The surface that the binder covers on its target, a RidA family protein from Acidobacteriota, is made mostly of loops, with a short stretch of helix and part of a strand. It mixes charged and polar side chains with nonpolar ones. The binder is a helical miniprotein of 88 residues.

Target sequence: MIERITPPGVPTPRGPYSPAVRAGDFLFVAGQGPVDAATNQMSFGDIRHETRLVLSNIKKILEGCGVSLADVVKCSVFLVDGRDFSAMNEVYAEFFGTNKPARTTVETSFAVPQMKVEIDCIAYQPRARPAGARAQRPARAGRRPAKRPAKRKR

Starting binder: MTKEEFIEKAAEQLEKVAKEYEEMGDEPALQAKELVNYALKQIRKEPEKYDVYEIEQVLRRASRYTGGKGKKLQKLKELVEKYEKQLQ

Folding the sequences together gives this model.
């Protein structure tokens, strides 16, 4: 039920955490800082530069887990300076477009003092359940003329 | 004062702030020193990319670590305020 995932080509964790954890239908992405994934080094800059790196890293982790930014349902955005809100939003909008996750944005200090932004997120990808939680005797193919192939929880 | 003169004076004052934090020596001060030294390195490398906004950001960030402690930090705050009033 719980799967800890380290996709290839993403920033190396700088502590005892996984880049992503899947729990049921949800994928939790660890907070990403402005790491250049090609060099695995922090690349500090202005807020737009750092936000672009952060969201690029999130995108890489999601793709390595088989989902995309379109599957993200929640983000937490941490800013070192609340005055950076609009500039961060410009870059954020480039990545998410009309797929607008729920979001919290706050001002804080970071354990890495040079950082200006950190973002984590949660993605949702419902997966097929194993049949037979209570097997009825549904004979054939569950081929209902129903129109819903998805197993959904409401 | 011009923007270039402001940035140069701010860098000089940031050097004094870093020395003050080193002398204070506790963990919050040493973290703030690390931030200030990084900012100094970037200002000296590309001073044209800095303006009062970036200097004020460093001031606010350092102050959060130390609770606003330090006479040299307070002098940097006064320099920023003076320059901001000049702009308006």
């Amino acid at each position: 039920m719980i799967e800890r995932i380290t996709p290839p080509g993403v920033p190396t964790p700088r502590g005892p955490y996984s880049p992503a954890v899947r729990a049921g239908d949800f994928l939790f992405v660890a907070g990403q800082g402005p790491v250049d994934a090609a060099t695995n080094q922090m690349s500090f800059g202005d807020i737009r530069h750092e936000t672009r790196l952060v969201l690029s890293n999130i995108k890489k982790i999601l793709e390595g887990c088989g989902v995309s930014l379109a599957d993200v349902v929640k983000c937490s955005v941490f800013l070192v300076d609340g005055r950076d809100f609009s500039a961060m939003n410009e870059v954020y909008a480039e990545f998410f477009g009309t797929n607008k996750p729920a979001r919290t944005t706050v001002e804080t200090s970071f354990a890495v003092p040079q950082m200006k932004v950190e973002i984590d997120c949660i993605a949702y990808q419902p997966r097929a359940r194993p049949a037979g939680a209570r097997a009825q005797r549904p004979a054939r193919a569950g081929r209902r003329p129903a129109k819903r192939p998805a197993k959904r929880k409401r | 004062m011009t923007k270039e003169e402001f940035i140069e004076k701010a860098a000089e004052q940031l050097e004094k702030v870093a020395k003050e934090y080193e002398e204070m020596g506790d963990e919050p001060a040493l973290q703030a020193k690390e931030l200030v030294n990084y900012a100094l390195k970037q200002i000296r490398k590309e001073p044209e990319k800095y303006d009062v906004y970036e200097i004020e950001q460093v001031l606010r960030r350092a102050s959060r670590y130390t609770g606003g402690k330090g006479k040299k930090l307070q002098k940097l705050k006064e320099l920023v305020e003076k320059y901001e009033k000049q702009l308006q």

All structures and binding outcomes here are computed by a model, not measured. In each round, a script makes one or more substitutions in the incumbent, the best design so far, and the variant is compared with it.

In round 1, p.Arg64Leu ranks lower than the starting design. A long, positive side chain on the binder's third helix becomes shorter and nonpolar. Neither design is placed reliably on the target, so contacts cannot explain the difference.

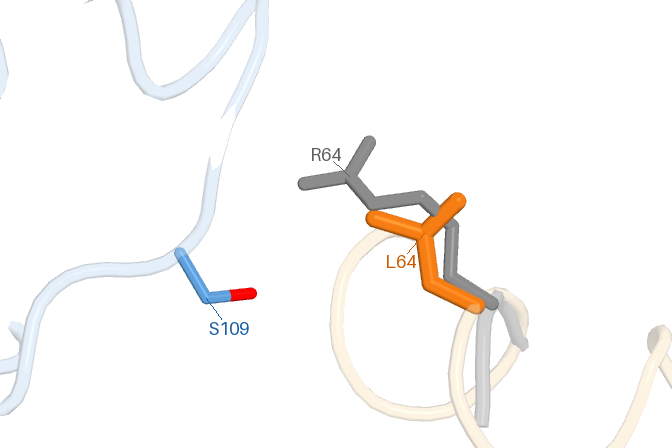
Close-up of p.Arg64Leu near target Ser109, with the old binder laid onto the new pose, the old side chain in gray, the new one in orange and the target in blue. Here and below, any dashes link polar atoms that lie close in one sampled model; the text counts only contacts that most of the models share.

Round 2 tests p.Glu56Leu, which is predicted to bind more weakly. It removes a negative charge from the same helix, but the binder's position is uncertain with either residue.

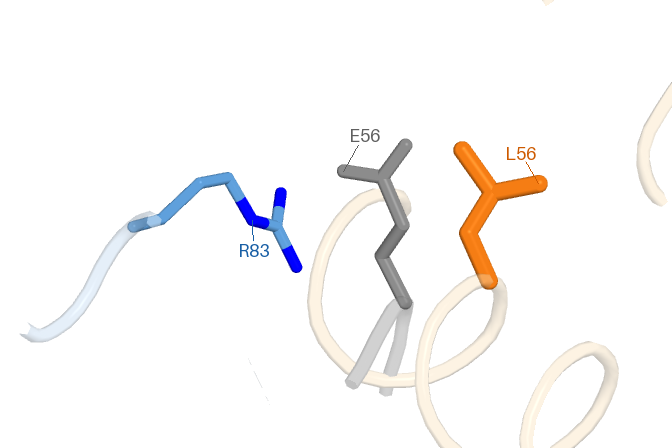
Close-up of p.Glu56Leu with target Arg83.

The pair p.Glu34Gln + p.Leu35Phe ranks lower in round 3. On the second helix, an acid becomes an amide and its neighbor becomes aromatic. There are no dependable contacts to compare, and the two effects cannot be separated.

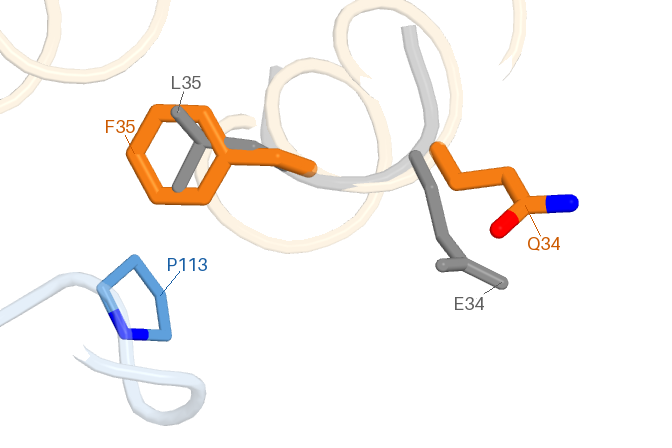
Close-up of p.Glu34Gln + p.Leu35Phe with target Pro113, the old binder laid onto the new pose.

Weaker binding is predicted for p.Tyr53Asn in round 4. A small amide replaces an aromatic ring on the third helix, and the binding mode stays unresolved. The starting design remains the incumbent.

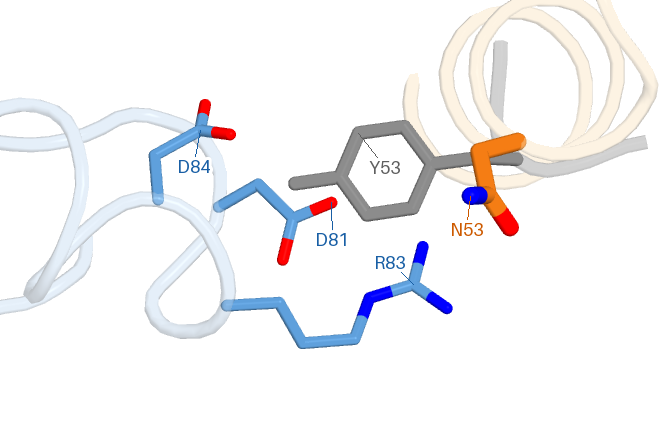
Close-up of p.Tyr53Asn with target Asp81, Arg83 and Asp84.

In round 5, p.Glu56Asp ranks higher and is carried forward. The binder now adopts a well-defined position, with Asp56 forming a salt bridge to target Arg83. Aspartate keeps the charge that leucine removed but is one methylene shorter than glutamate, which suggests that both charge and reach matter here.

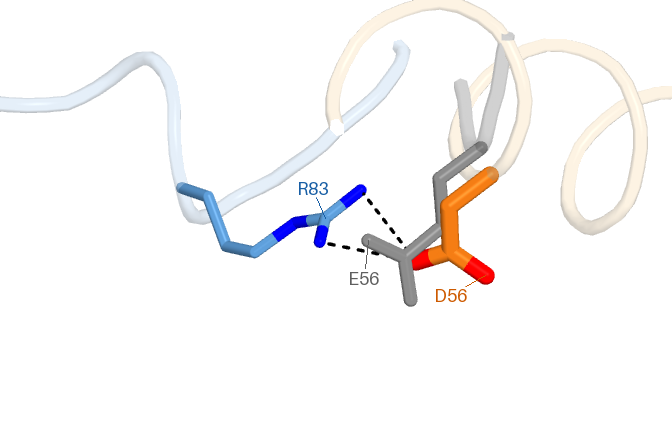
Close-up of p.Glu56Asp with target Arg83.

Round 6 brings p.Tyr53Asp, predicted to bind much more weakly. In the incumbent, Tyr53 rests against target Arg83 and hydrogen-bonds to target Asp84; the variant has no reliable placement. Like asparagine earlier, aspartate probably lacks the surface and reach to do both jobs, and its charge may also repel Asp84.

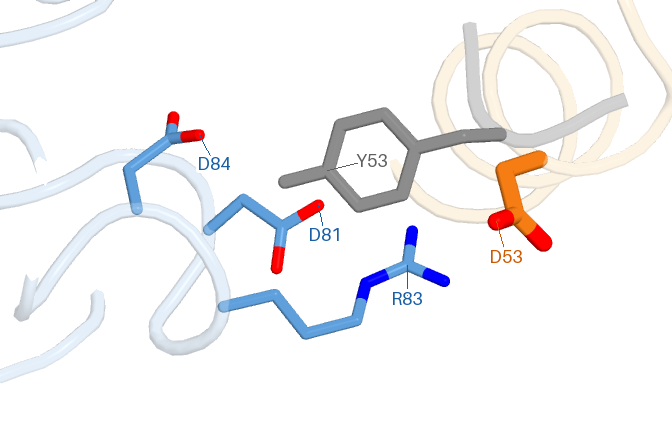
Close-up of p.Tyr53Asp with target Asp81, Arg83 and Asp84.

With p.Gln31Met, round 7 yields a design that ranks far higher and becomes the incumbent. Gln31, on the second helix, only grazes target Ala111 and Pro113, whereas Met31 settles against Ala111. A flexible, nonpolar side chain plausibly suits this hydrophobic patch better than an amide, which is costly to remove from water.

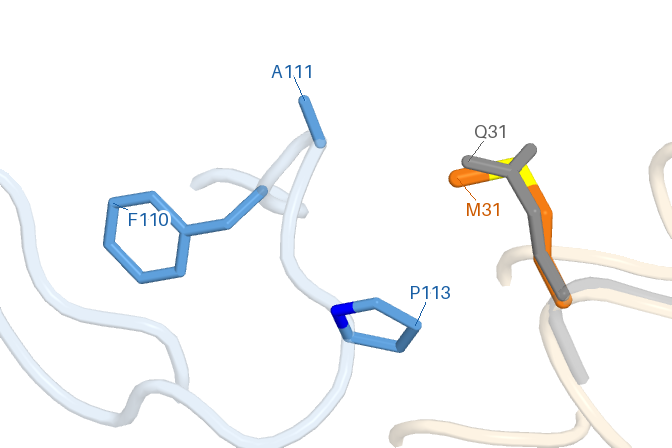
Close-up of p.Gln31Met with target Phe110, Ala111 and Pro113.

Round 8 combines p.Asp56Tyr + p.Arg64Leu and ranks far lower, with the binder's position no longer defined. In the incumbent, Asp56 pairs with target Arg83, while Arg64 forms a salt bridge to target Glu107 and hydrogen-bonds to Ser109 and the backbone of Val80. Neither replacement can form a salt bridge. Leu64 was already unfavorable alone, but its share of this loss is unknown.

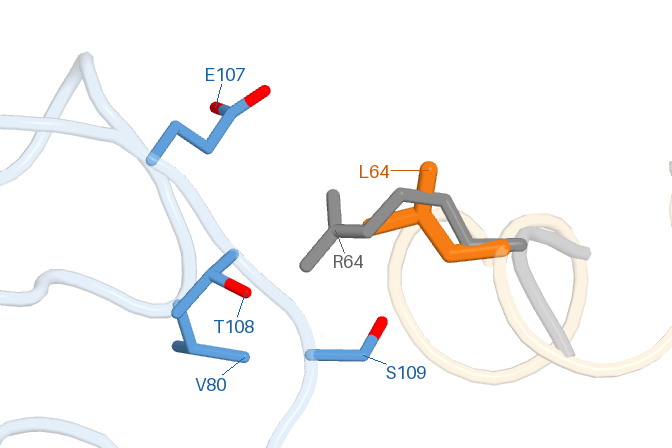
Close-up of p.Arg64Leu with target Val80, Glu107, Thr108 and Ser109, the variant laid onto the earlier design's pose.

Much weaker binding is predicted for p.Met31Tyr in round 9. Met31 lies against target Ala111, but with tyrosine the model cannot settle on a complex. The rigid, hydroxyl-bearing ring may be too bulky or too polar for a spot that accommodates methionine.

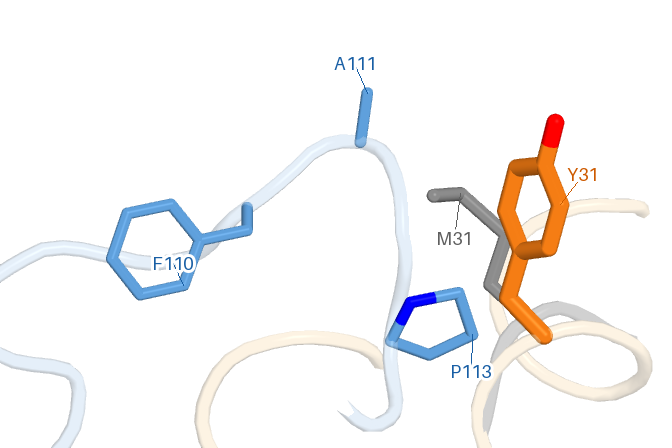
Close-up of p.Met31Tyr with target Phe110, Ala111 and Pro113.

In round 10, p.Glu34Leu ranks lower. Leucine touches target Pro113 just as glutamate does, but the binder's neighboring Leu35 loses its own contact with that proline. The branched side chain may shift the local fit, so added hydrophobicity is no guarantee of better packing.

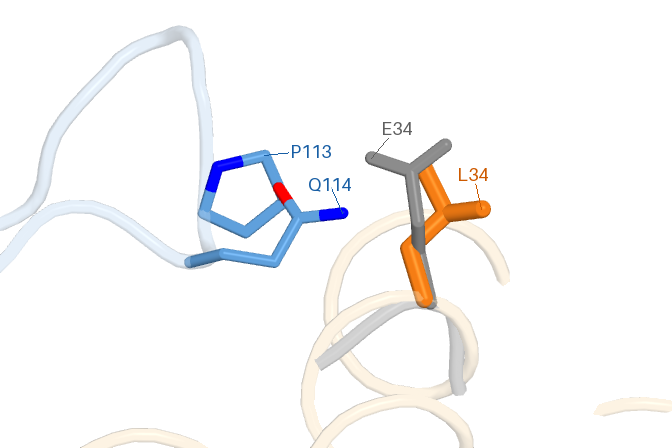
Close-up of p.Glu34Leu with target Pro113 and Gln114.

The round 11 variant, p.Glu34Met + p.Gln57Ser, is predicted to bind far more weakly and cannot be placed with confidence. In the incumbent, Glu34 meets target Pro113, and Gln57, on the third helix, lies against target Asp81 and hydrogen-bonds to it and to Asp84. Serine is probably too short to span these acids, although either substitution could be responsible.

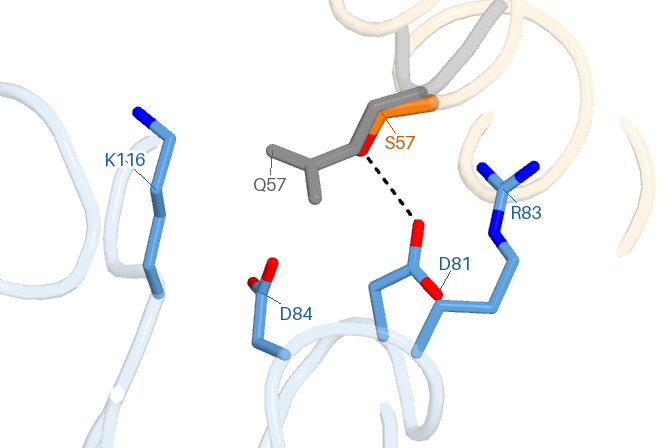
Close-up of p.Gln57Ser with target Asp81, Arg83, Asp84 and Lys116.

Round 12 introduces p.Leu35Met + p.Arg60Lys, which ranks much lower and leaves the binding mode unclear. Leu35 normally contacts target Pro113, and Arg60, on the third helix, lies against target Arg83 despite their like charges. Arginines can stack their flat guanidinium groups in a way lysine cannot imitate, but the change at position 35 may matter as much.

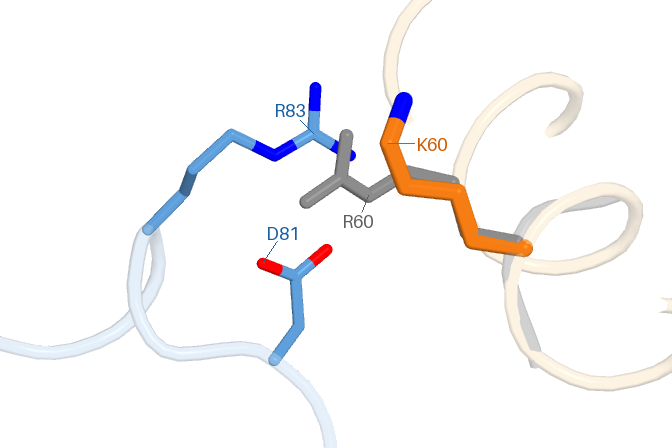
Close-up of p.Arg60Lys with target Asp81 and Arg83.

For p.Tyr53His + p.Asp56Ser, in round 13, predicted binding is much weaker. Both original residues engage target Arg83, and Tyr53 also reaches Asp84; the variant has no trustworthy placement. A shorter ring and a missing charge could each loosen the hold on this target helix.

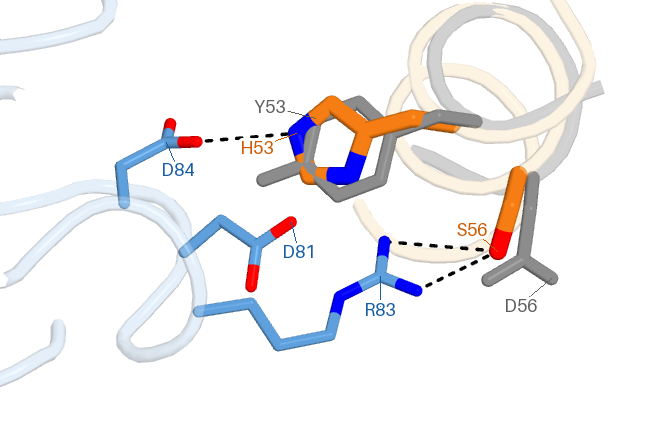
Close-up of p.Tyr53His + p.Asp56Ser with target Asp81, Arg83 and Asp84.

In round 14, p.Tyr65Phe ranks about level with the incumbent and is not retained. Tyr65, on the third helix, touches target Ser109 and Pro113 and hydrogen-bonds to the backbone of Phe110. Phe65 keeps only the Pro113 contact, so the hydroxyl appears to add little net benefit.

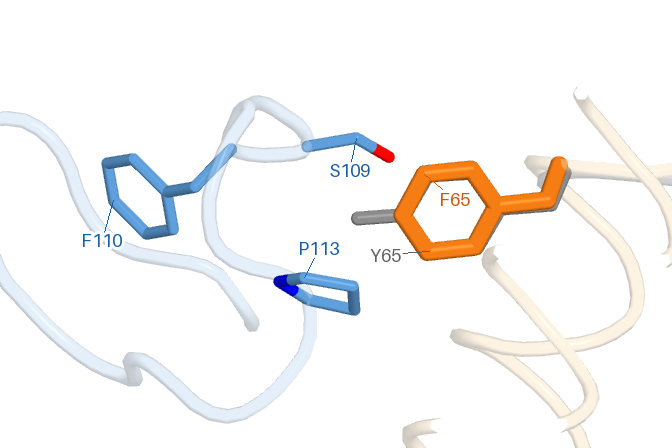
Close-up of p.Tyr65Phe with target Ser109, Phe110 and Pro113.

Round 15 pairs p.Gln57Arg + p.Arg61His, and the design ranks far lower, with no dependable position on the target. Gln57 ordinarily bonds to target Asp81 and Asp84. Arg61, though close to the like-charged target Lys116, leans on Val80 and hydrogen-bonds to the backbone of Pro113, Gln114 and Met115. Histidine is unlikely to reproduce that network, and arginine may be too long at position 57, but neither is tested alone.

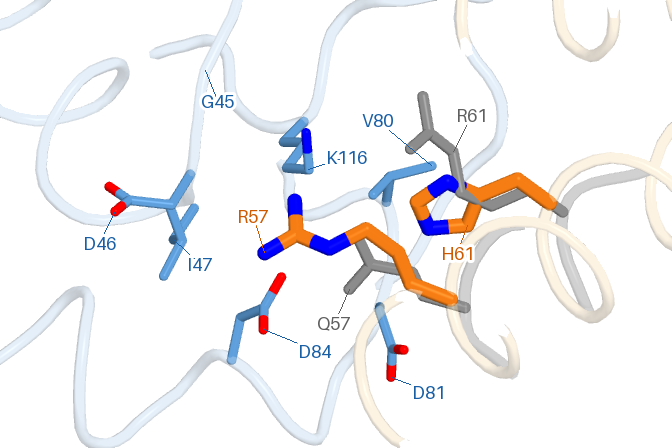
Close-up of p.Gln57Arg + p.Arg61His with target Gly45, Asp46, Ile47, Val80, Asp81, Asp84 and Lys116, the variant laid onto the earlier design's pose.

In round 16, p.Asn37Asp + p.Tyr65Phe is predicted to bind more tightly and becomes the incumbent. Phe65 again keeps target Pro113 while giving up Ser109 and Phe110. Since it was neutral alone, the gain points to Asp37, by itself or in combination. Position 37, on the second helix, makes no persistent target contact with either residue, so the contacts do not explain the improvement.

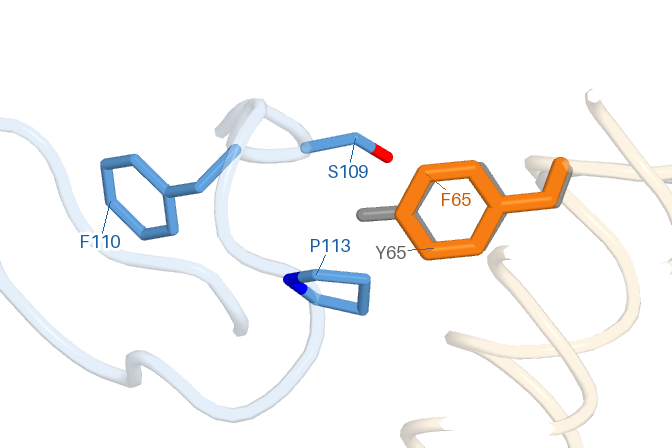
Close-up of p.Tyr65Phe with target Ser109, Phe110 and Pro113.

The best design overall is therefore p.Gln31Met + p.Asn37Asp + p.Glu56Asp + p.Tyr65Phe. It ranks far higher than the starting design, and its interface is predicted with confidence.

Final binder: MTKEEFIEKAAEQLEKVAKEYEEMGDEPALMAKELVDYALKQIRKEPEKYDVYEIDQVLRRASRFTGGKGKKLQKLKELVEKYEKQLQ

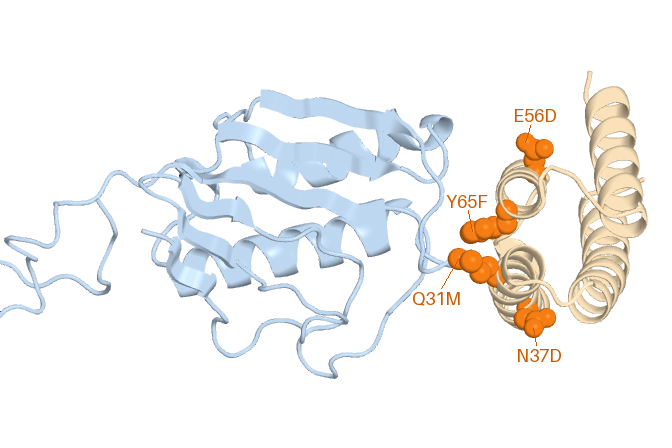
The whole final complex, with the target in pale blue, the binder in pale orange and the side chains that differ from the start as orange spheres.

Against this target, the predictions favor a third helix that meets the charged surface with side chains of the appropriate length. Target Arg83 and Asp84 are best served by a short acid at binder position 56 and tyrosine at 53. Gln57 bonds to target Asp81 and Asp84, Arg60 lies against Arg83, Arg61 grips the backbone from Pro113 to Met115, and Arg64 pairs with Glu107. The evidence for positions 57, 60 and 61 comes only from contacts and paired substitutions.

Around target Ala111 and Pro113, the predictions favor close nonpolar contact: a flexible methionine at binder position 31 meets both, while Glu34, Leu35 and an aromatic ring at 65 surround the proline. Binder Tyr38, never varied, contacts target Phe44 and Gln114, and Asp37 appears helpful for reasons unknown. The changes to avoid, on these predictions, are small polar residues at 53, tyrosine or a return to glutamine at 31, leucine at 34, and loss of the charge at 56 or 64.